The surface this nanobody covers on its target, a helix-turn-helix domain protein from Phaeobacter, is part helix and part loop. One helix presents a glutamate and a histidine side by side, and the nearby loops offer exposed backbone for hydrogen bonding.

Target sequence: MTATYDTIAMRERLQALLEEHGVSMRVASIKGESTPGYLHSVIKGGAEPTVQKLAQICSANGFSLAYVLFGFEVSPETERLMALMEKEPQARDGILSLLDKK

Starting nanobody: QVKLEESGGGLVQAGRSLRLSCAASEHTSSIVYMGWFRQAPGKERESVAVISVFSGRASYADSVKGRFTISRDNAKKTLYLQMNSLKPEDTAVYYCAARGNGEPGLGSWGQGTQVTVSS

Predicted complex (target, then binder):
Amino acid sequence: MTATYDTIAMRERLQALLEEHGVSMRVASIKGESTPGYLHSVIKGGAEPTVQKLAQICSANGFSLAYVLFGFEVSPETERLMALMEKEPQARDGILSLLDKK
Amino acid sequence: QVKLEESGGGLVQAGRSLRLSCAASEHTSSIVYMGWFRQAPGKERESVAVISVFSGRASYADSVKGRFTISRDNAKKTLYLQMNSLKPEDTAVYYCAARGNGEPGLGSWGQGTQVTVSS
């Protein structure tokens, strides 16, 4: 799976998370120790956020930075599996063959 | 598509507690966020509590913070809402909802369970 950054989709995901959490752009910005208007400028105003600011805001509000940026995240269990597969090339190749047979 | 079924609602006296459950069916989609939402008569549906499945971090509406606790049992794929110190203002239909990995928003909703808090 290839993660691709799409600014429009990123803004849409961020807005959806705010709505789902019941948190305003202003409150979420302040939680991330940013100016009250920061998220409004990013989501509505077209400003380009820094990774540092997005990470701070996501962490403070319980949002996944990976999900916000790319629309997908990998579970800790899957990350562990990937690490183990790098140590076991034949097991990795067998699993890939099985999954690719769709 | 994840099927969600709420349970645990009912009539309860103010000041008492209630625990809601939301069972998720086995499906191929990866759930990344779940939450509880409520709608009182004449009001818009509002977020009550949400939890990130992978991190376990929770977020709460100001009106319930300190009284309600959201949690999830990954093994049972069940979401819970522990509601303590209930008030008549908590009276509503409570909905469970989930967002799958890669989805732009909450795509799966339960049918709701009624919670009525009497004074």

All the structures and binding outcomes here are computed predictions, with no experimental measurements behind them. Numbering runs sequentially along each chain and follows no antibody scheme.

At the start, the binder's framework residues Phe37 and Ser47 meet target Glu20, and CDR1 touches target Leu17 and Gly62. CDR2 spans target His21, Gly62 and the stretch from Glu73 to Pro76, while CDR3 engages target Glu20, Tyr67 and Gly71 through Glu73. Each step mutates the best binder so far, which I call the parent.

Step 1 is Phe54→Leu in CDR2, where the phenyl ring lies against target Glu73, Val74, Ser75 and Pro76. In the calculation, the mutation appears to compromise binding, so the parent stays. The variant cannot be placed reliably on the target, but a plausible reading is that leucine covers this stretch less well than a flat ring.

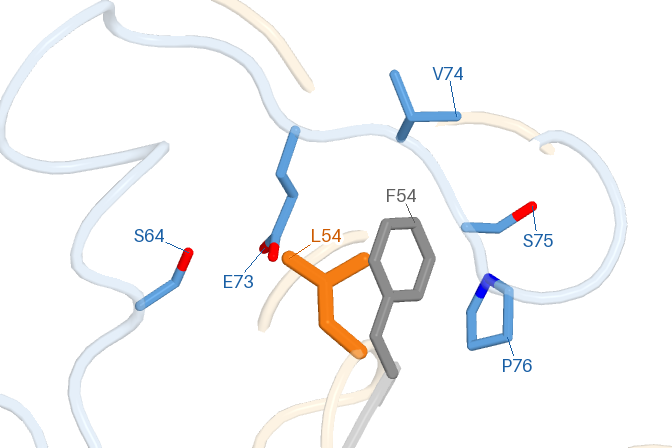
Phe54→Leu laid onto the parent's pose, with the old side chain gray, the new one orange, and target residues, including Glu73 to Pro76, blue. These views use one predicted model apiece and draw its polar contacts as dashes; the discussion ignores those that don't recur across predictions.

Step 2 is Phe54→Tyr/Arg57→His. Besides the ring, this changes a CDR2 arginine that hydrogen-bonds to the backbone of target Ser59 and rests on target Gly62. For this pair, predicted binding is steady, and the parent is kept. Tyr54 retains the ring's contacts, and His57 stays on Gly62 without the hydrogen bond. Another aromatic seems acceptable at 54, though the two effects could offset each other.

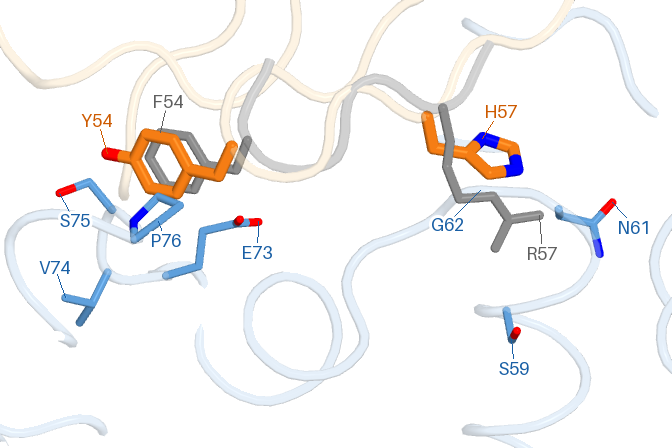
Phe54→Tyr/Arg57→His with target Ser59, Gly62 and Glu73 to Pro76.

Step 3, Phe54→Leu/Arg57→Ser, alters the same ring packing and backbone hydrogen bond. The computed outcome, relative to the parent, is a loss. No dependable binding geometry emerges. Leu54 is unfavorable on its own, so the serine need not be to blame.

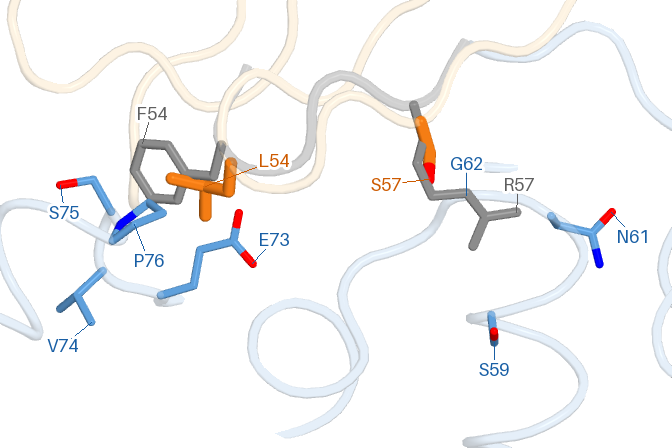
Phe54→Leu/Arg57→Ser with target Ser59, Gly62 and Glu73 to Pro76.

Step 4 moves to CDR3 with Arg99→Asn/Gly102→Arg. Arg99 forms a salt bridge with target Glu20 and both packs against and hydrogen-bonds to target Tyr67, while Gly102 pairs backbone to backbone with target Gly71. Set against the parent, the variant's modelled binding is judged worse. Its placement is uncertain. Asparagine cannot supply the charge that Glu20 pairs with, but the new arginine may also contribute.

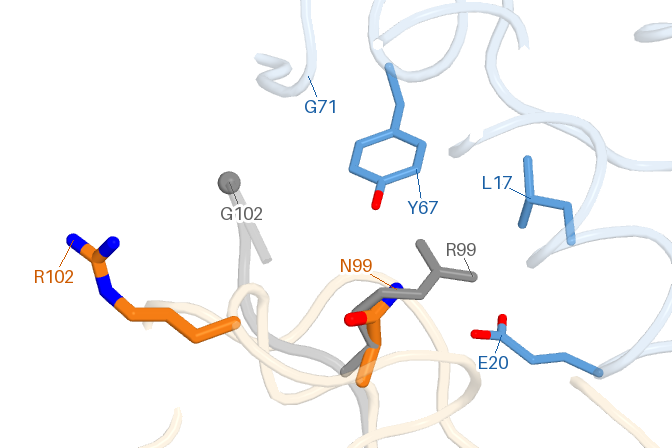
Arg99→Asn/Gly102→Arg laid onto the parent's pose, near target Glu20, Tyr67 and Gly71.

Step 5 is Pro104→Val, at a CDR3 proline that only grazes target Ala16 and Tyr67. The variant is predicted to outperform the parent and takes its place. Val104 packs against target Glu12 and Arg13, and the backbone of binder Gly105 gains a hydrogen bond to Tyr67. Removing proline's ring may let the loop settle, while valine meets the aliphatic parts of those charged helix side chains.

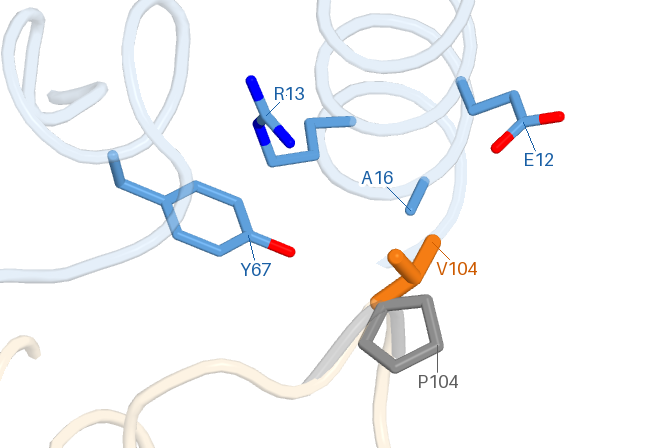
Pro104→Val with target Glu12, Arg13, Ala16 and Tyr67.

Step 6 is Ser59→Leu in the binder's CDR2, where the serine now hydrogen-bonds to target His21. The prediction: probable impairment, and a large one. There is no trustworthy complex to inspect, but leucine cannot make that bond and may be too bulky for the spot.

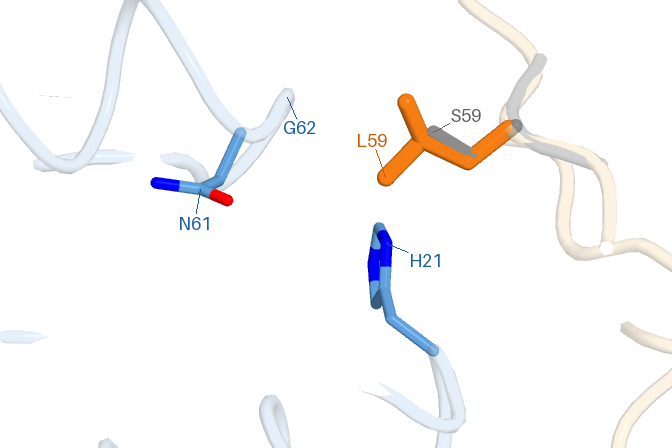
Ser59→Leu laid onto the parent's pose, beside target His21, Asn61 and Gly62.

Step 7, Arg99→Asp/Leu106→Tyr, changes two CDR3 partners of target Glu20. Arg99 supplies the salt bridge, and Leu106 adds packing and a backbone hydrogen bond. According to the modelling, the pair appears to compromise binding severely. The new contacts cannot be assigned. An aspartate facing a glutamate would probably be repelled, although the tyrosine's share is unknown.

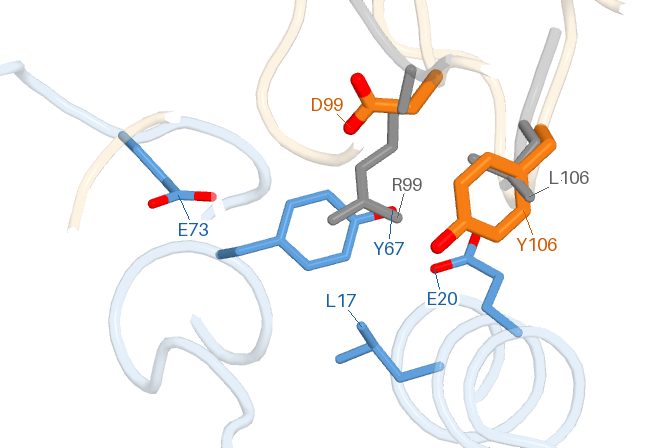
Arg99→Asp/Leu106→Tyr laid onto the parent's pose, near target Leu17, Glu20 and Tyr67.

Step 8 is Arg57→Lys/Leu106→Pro, replacing the arginine on target Ser59 and Gly62 and the leucine on target Glu20. Expected binding for this variant is far lower, and it finds no convincing position. Proline lacks a backbone NH and restricts the chain, so it may disrupt the bond to Glu20, but the lysine is never tested alone.

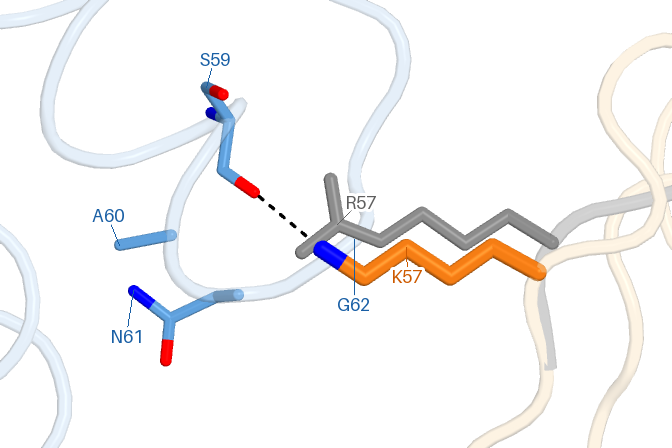
Arg57→Lys with target Ser59, Ala60, Asn61 and Gly62.

Step 9 is Val50→Thr, at a CDR2 valine resting against target His21. Compared with the parent, the predicted result is a loss. Thr50 only brushes target Glu20 and His21. The two side chains have nearly the same shape, so the likely cost is putting a hydroxyl where a methyl makes nonpolar contact.

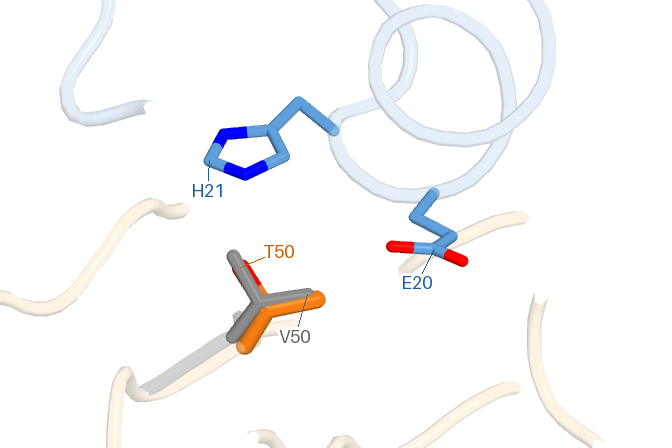
Val50→Thr beside target Glu20 and His21.

Step 10 is Ser59→Asp/Asn101→Tyr. The serine bonds to target His21, while Asn101 in CDR3 lies against target Phe72 and hydrogen-bonds to the backbone of target Glu73. Weighed against the parent, computed binding is judged much worse, with no reliable arrangement of the chains. Tyrosine probably cannot reproduce asparagine's short-range bond, and aspartate adds charge near an already acidic surface. Either could be responsible.

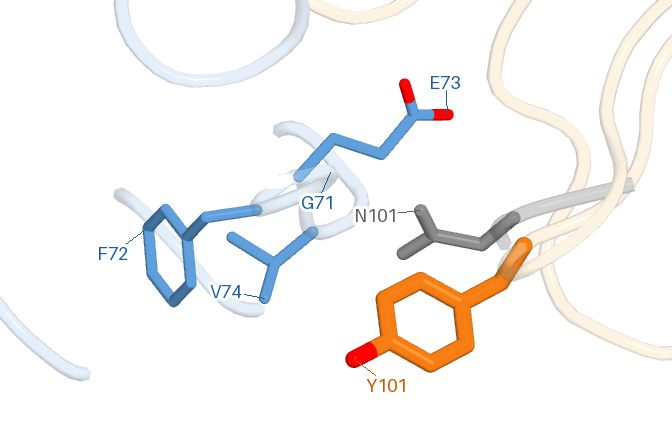
Asn101→Tyr with target Gly71 to Val74.

Step 11 is Arg99→Ser/Asn101→Asp, changing the arginine on target Glu20 and Tyr67 and the asparagine on target Phe72 and Glu73. This variant's predicted binding underperforms the parent by a wide margin. Its geometry is unresolved, but removing a positive charge and adding a negative one near these glutamates is a plausible cause.

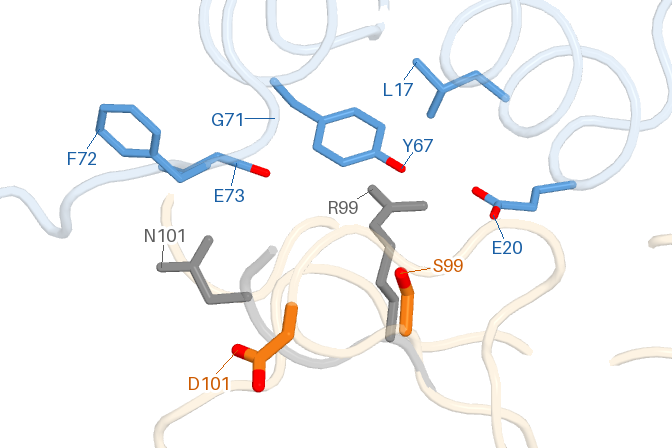
Arg99→Ser/Asn101→Asp laid onto the parent's pose, near target Glu20, Tyr67, Phe72 and Glu73.

Step 12 is Ser52→Asn/Gly102→Phe, on a parent that still carries only Pro104→Val. Ser52 in CDR2 has no consistent target contact, and Gly102 has its backbone bond to target Gly71. The computed verdict: probable improvement, and both mutations are carried forward. Asn52 hydrogen-bonds to target Glu73. Phe102 keeps the Gly71 bond and adds packing against target Met1 and Phe72, although binder Gly105 loses its bond to target Tyr67. Both larger side chains seem to reach surface their predecessors cannot, so neither gets sole credit.

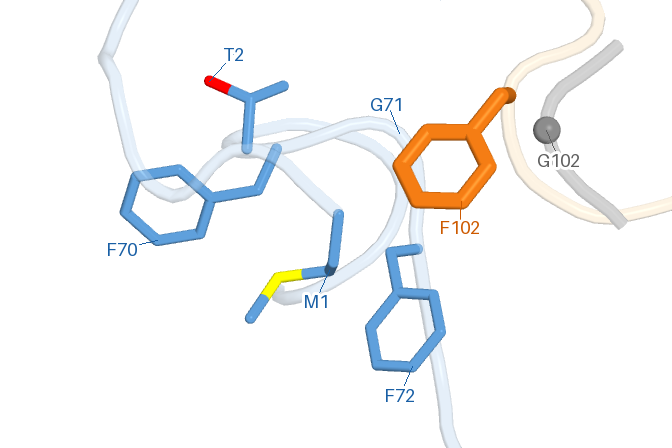
Gly102→Phe with target Met1, Gly71 and Phe72.

Step 13 is Tyr33→Arg/Val104→Ala. In this parent, Tyr33 of CDR1 sits against target Glu20 and His21 and hydrogen-bonds to the histidine, while Val104 covers target Glu12 and Arg13. Going by the prediction, the pair appears to weaken binding. Arg33 makes a salt bridge with Glu20, packs against target Leu17 and His21, and bonds to His21 and the backbone of target Gly62. Ala104 makes a backbone bond to target Tyr67 but gives up the helix packing. That lost packing, or the cost of burying arginine, may outweigh the additions; the contacts alone don't settle it.

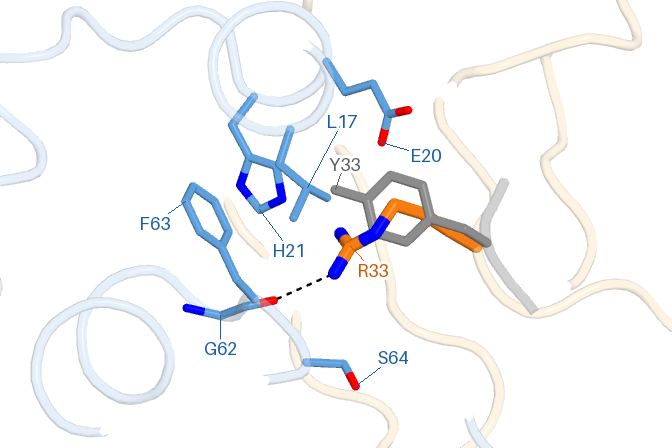
Tyr33→Arg with target Leu17, Glu20, His21 and Gly62.

Step 14 is Val50→Tyr/Phe54→Leu. The valine touches target His21, and the ring now covers target Glu73 to Ser75. For this combination, modelled binding is much lower, and no credible complex results. Leu54 is a liability already seen alone, and tyrosine may add crowding at His21.

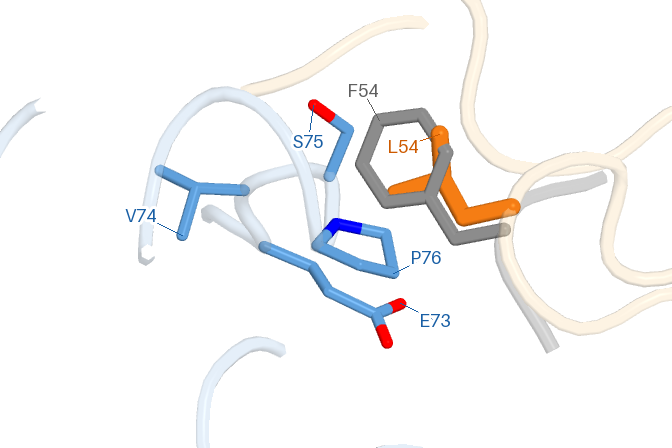
Phe54→Leu beside target Glu73 to Pro76.

Step 15, Phe54→Arg/Phe102→Leu, replaces the ring on target Glu73 to Ser75 and the ring on target Met1 and Phe72. The predicted outcome against the parent is a heavy loss. With the variant's placement in doubt, I can only infer that aromatic packing matters at one or both sites, and that a positive charge near Glu73 does not make up for it.

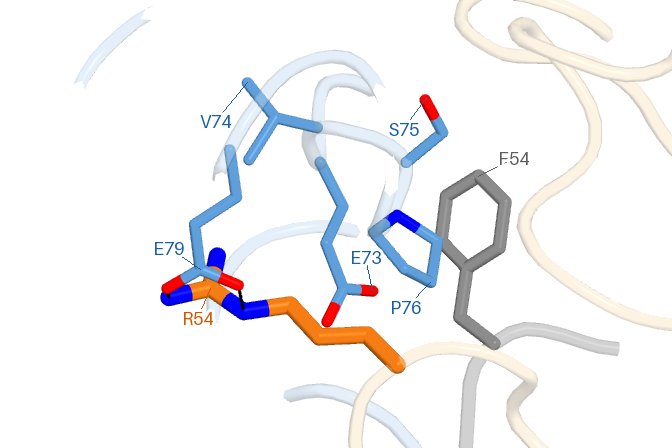
Phe54→Arg with target Glu73 to Pro76 and Glu79.

Step 16 is Tyr33→Ala/Ser59→Asn. The tyrosine contacts target Glu20 and His21, while the binder's serine by now only skims His21. Compared with the parent, the variant's computed binding is judged better, and it becomes the new parent. Ala33 hardly reaches Glu20, but Asn59 packs against His21 and hydrogen-bonds to the backbone of target Asn61.

The binder's other contacts shift too. Ser47 gains packing on His21, Val50 gains it on Glu20, and Gly105 recovers its bond to target Tyr67, while Leu106 loses its backbone bond to Glu20. Removing the large ring may let this face seat differently while asparagine reaches farther than serine, but the two contributions cannot be separated.

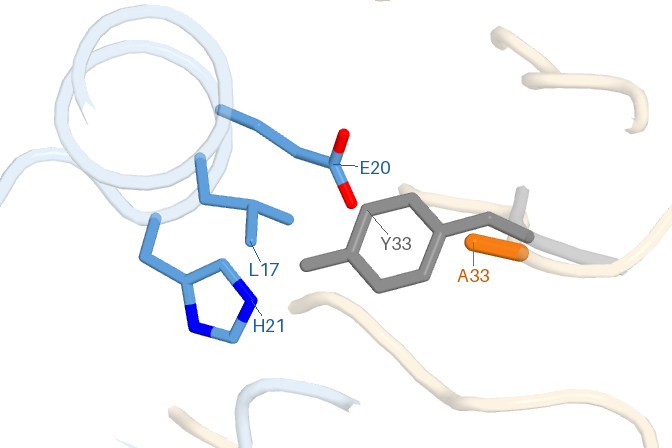
Tyr33→Ala with target Leu17, Glu20 and His21.

Step 17 is Arg57→Tyr. The arginine currently bonds to the backbones of target Ser59 and Ala60 and rests on target Gly62. The variant's expected binding parallels that of the parent, which is retained. Tyr57 lies against target Asn61 and Gly62, binder Phe54 regains target Pro76, and binder Asn59 switches its bond from the backbone of Asn61 to that of target His21. The new packing apparently compensates for the lost hydrogen bonds.

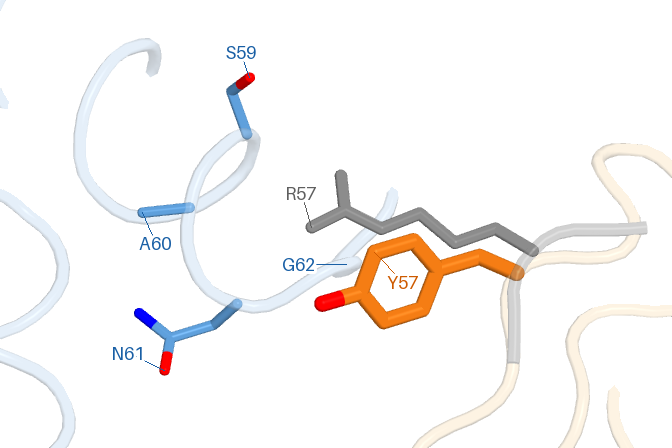
Arg57→Tyr with target Ser59 to Gly62.

Step 18 is Asn52→Ile/Phe54→Tyr, changing the hydrogen bond to target Glu73 and the ring along target Glu73 to Ser75. The modelled result: probable impairment. Tyr54 keeps the same packing, whereas Ile52 makes only glancing contact with target His21, Gly62 and Glu73. Since Tyr54 seems tolerated in step 2, the lost hydrogen bond is the likelier cause, though it is not isolated.

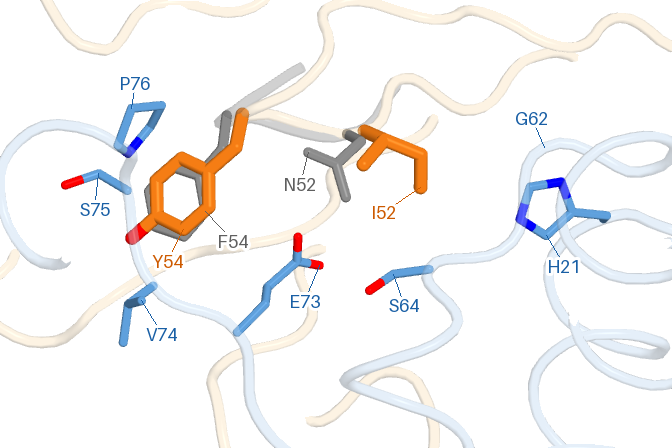
Asn52→Ile/Phe54→Tyr with target His21, Gly62 and Glu73 to Pro76.

Step 19 is Val104→Thr/Gly105→Thr. The valine lies on target Glu12 and Arg13, and the glycine's backbone bonds to target Tyr67. In the calculation, the pair appears to reduce binding, so the parent stands. Thr104 holds only Arg13, and Thr105 loses the bond and just grazes target Ala16. A more polar residue at 104 may pack less well, and a branched one at 105 may resist the shape that glycine allows.

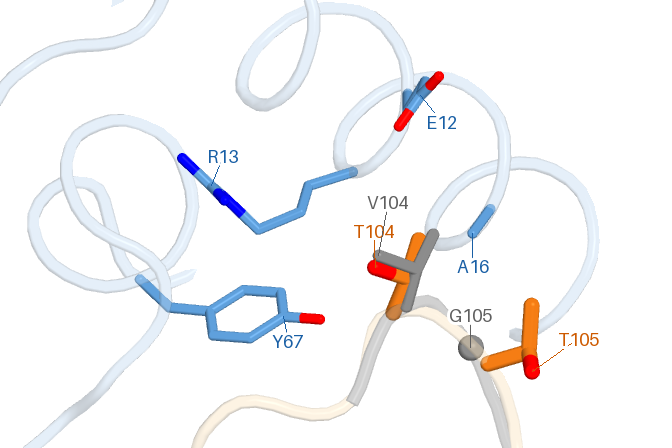
Val104→Thr/Gly105→Thr with target Glu12, Arg13, Ala16 and Tyr67.

The best design overall comes from step 16 and carries Tyr33→Ala/Ser52→Asn/Ser59→Asn/Gly102→Phe/Pro104→Val. It is predicted to bind far better than the starting nanobody, with moderate confidence in the modelled interface.

Final sequence: QVKLEESGGGLVQAGRSLRLSCAASEHTSSIVAMGWFRQAPGKERESVAVINVFSGRANYADSVKGRFTISRDNAKKTLYLQMNSLKPEDTAVYYCAARGNFEVGLGSWGQGTQVTVSS

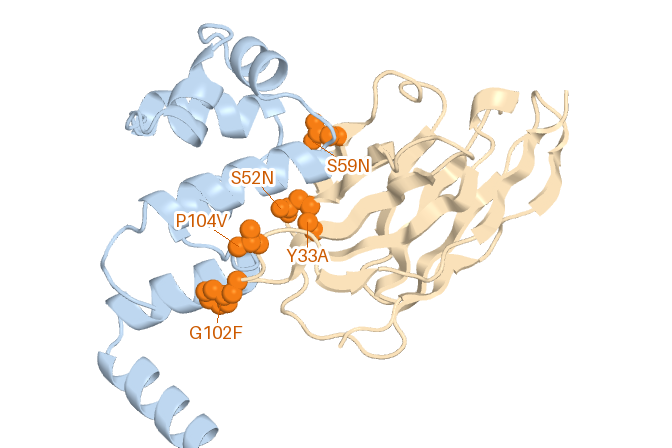
The whole final complex, with the target pale blue, the binder pale orange, and side chains that differ from the start as orange spheres.

So what does this target want? Around its Glu20 and His21, the predictions favor a positive charge at binder position 99, with nonpolar support from binder Phe37, Val50 and Leu106. Every variant lacking Arg99 fares worse, although each has a second mutation. Binder position 59 suits a compact, neutral, polar side chain, and the best combination seen is asparagine there with alanine at 33.

Along target Gly71 to Ser75, the predictions favor aromatic rings at binder positions 54 and 102 and hydrogen-bonding asparagines at 52 and 101. Valine at binder 104, the one gain traced to a single mutation, covers target Glu12 and Arg13, with Gly105 beside it bonding to target Tyr67. Binder position 57 is more forgiving, taking tyrosine about as well as arginine.

On the binder, the predictions argue directly against leucine at 54 or 59 and threonine at 50. On the weaker evidence of paired mutations, they also discourage aspartate at 59, 99 or 101, tyrosine at 50, isoleucine at 52, threonine at 105 and proline at 106.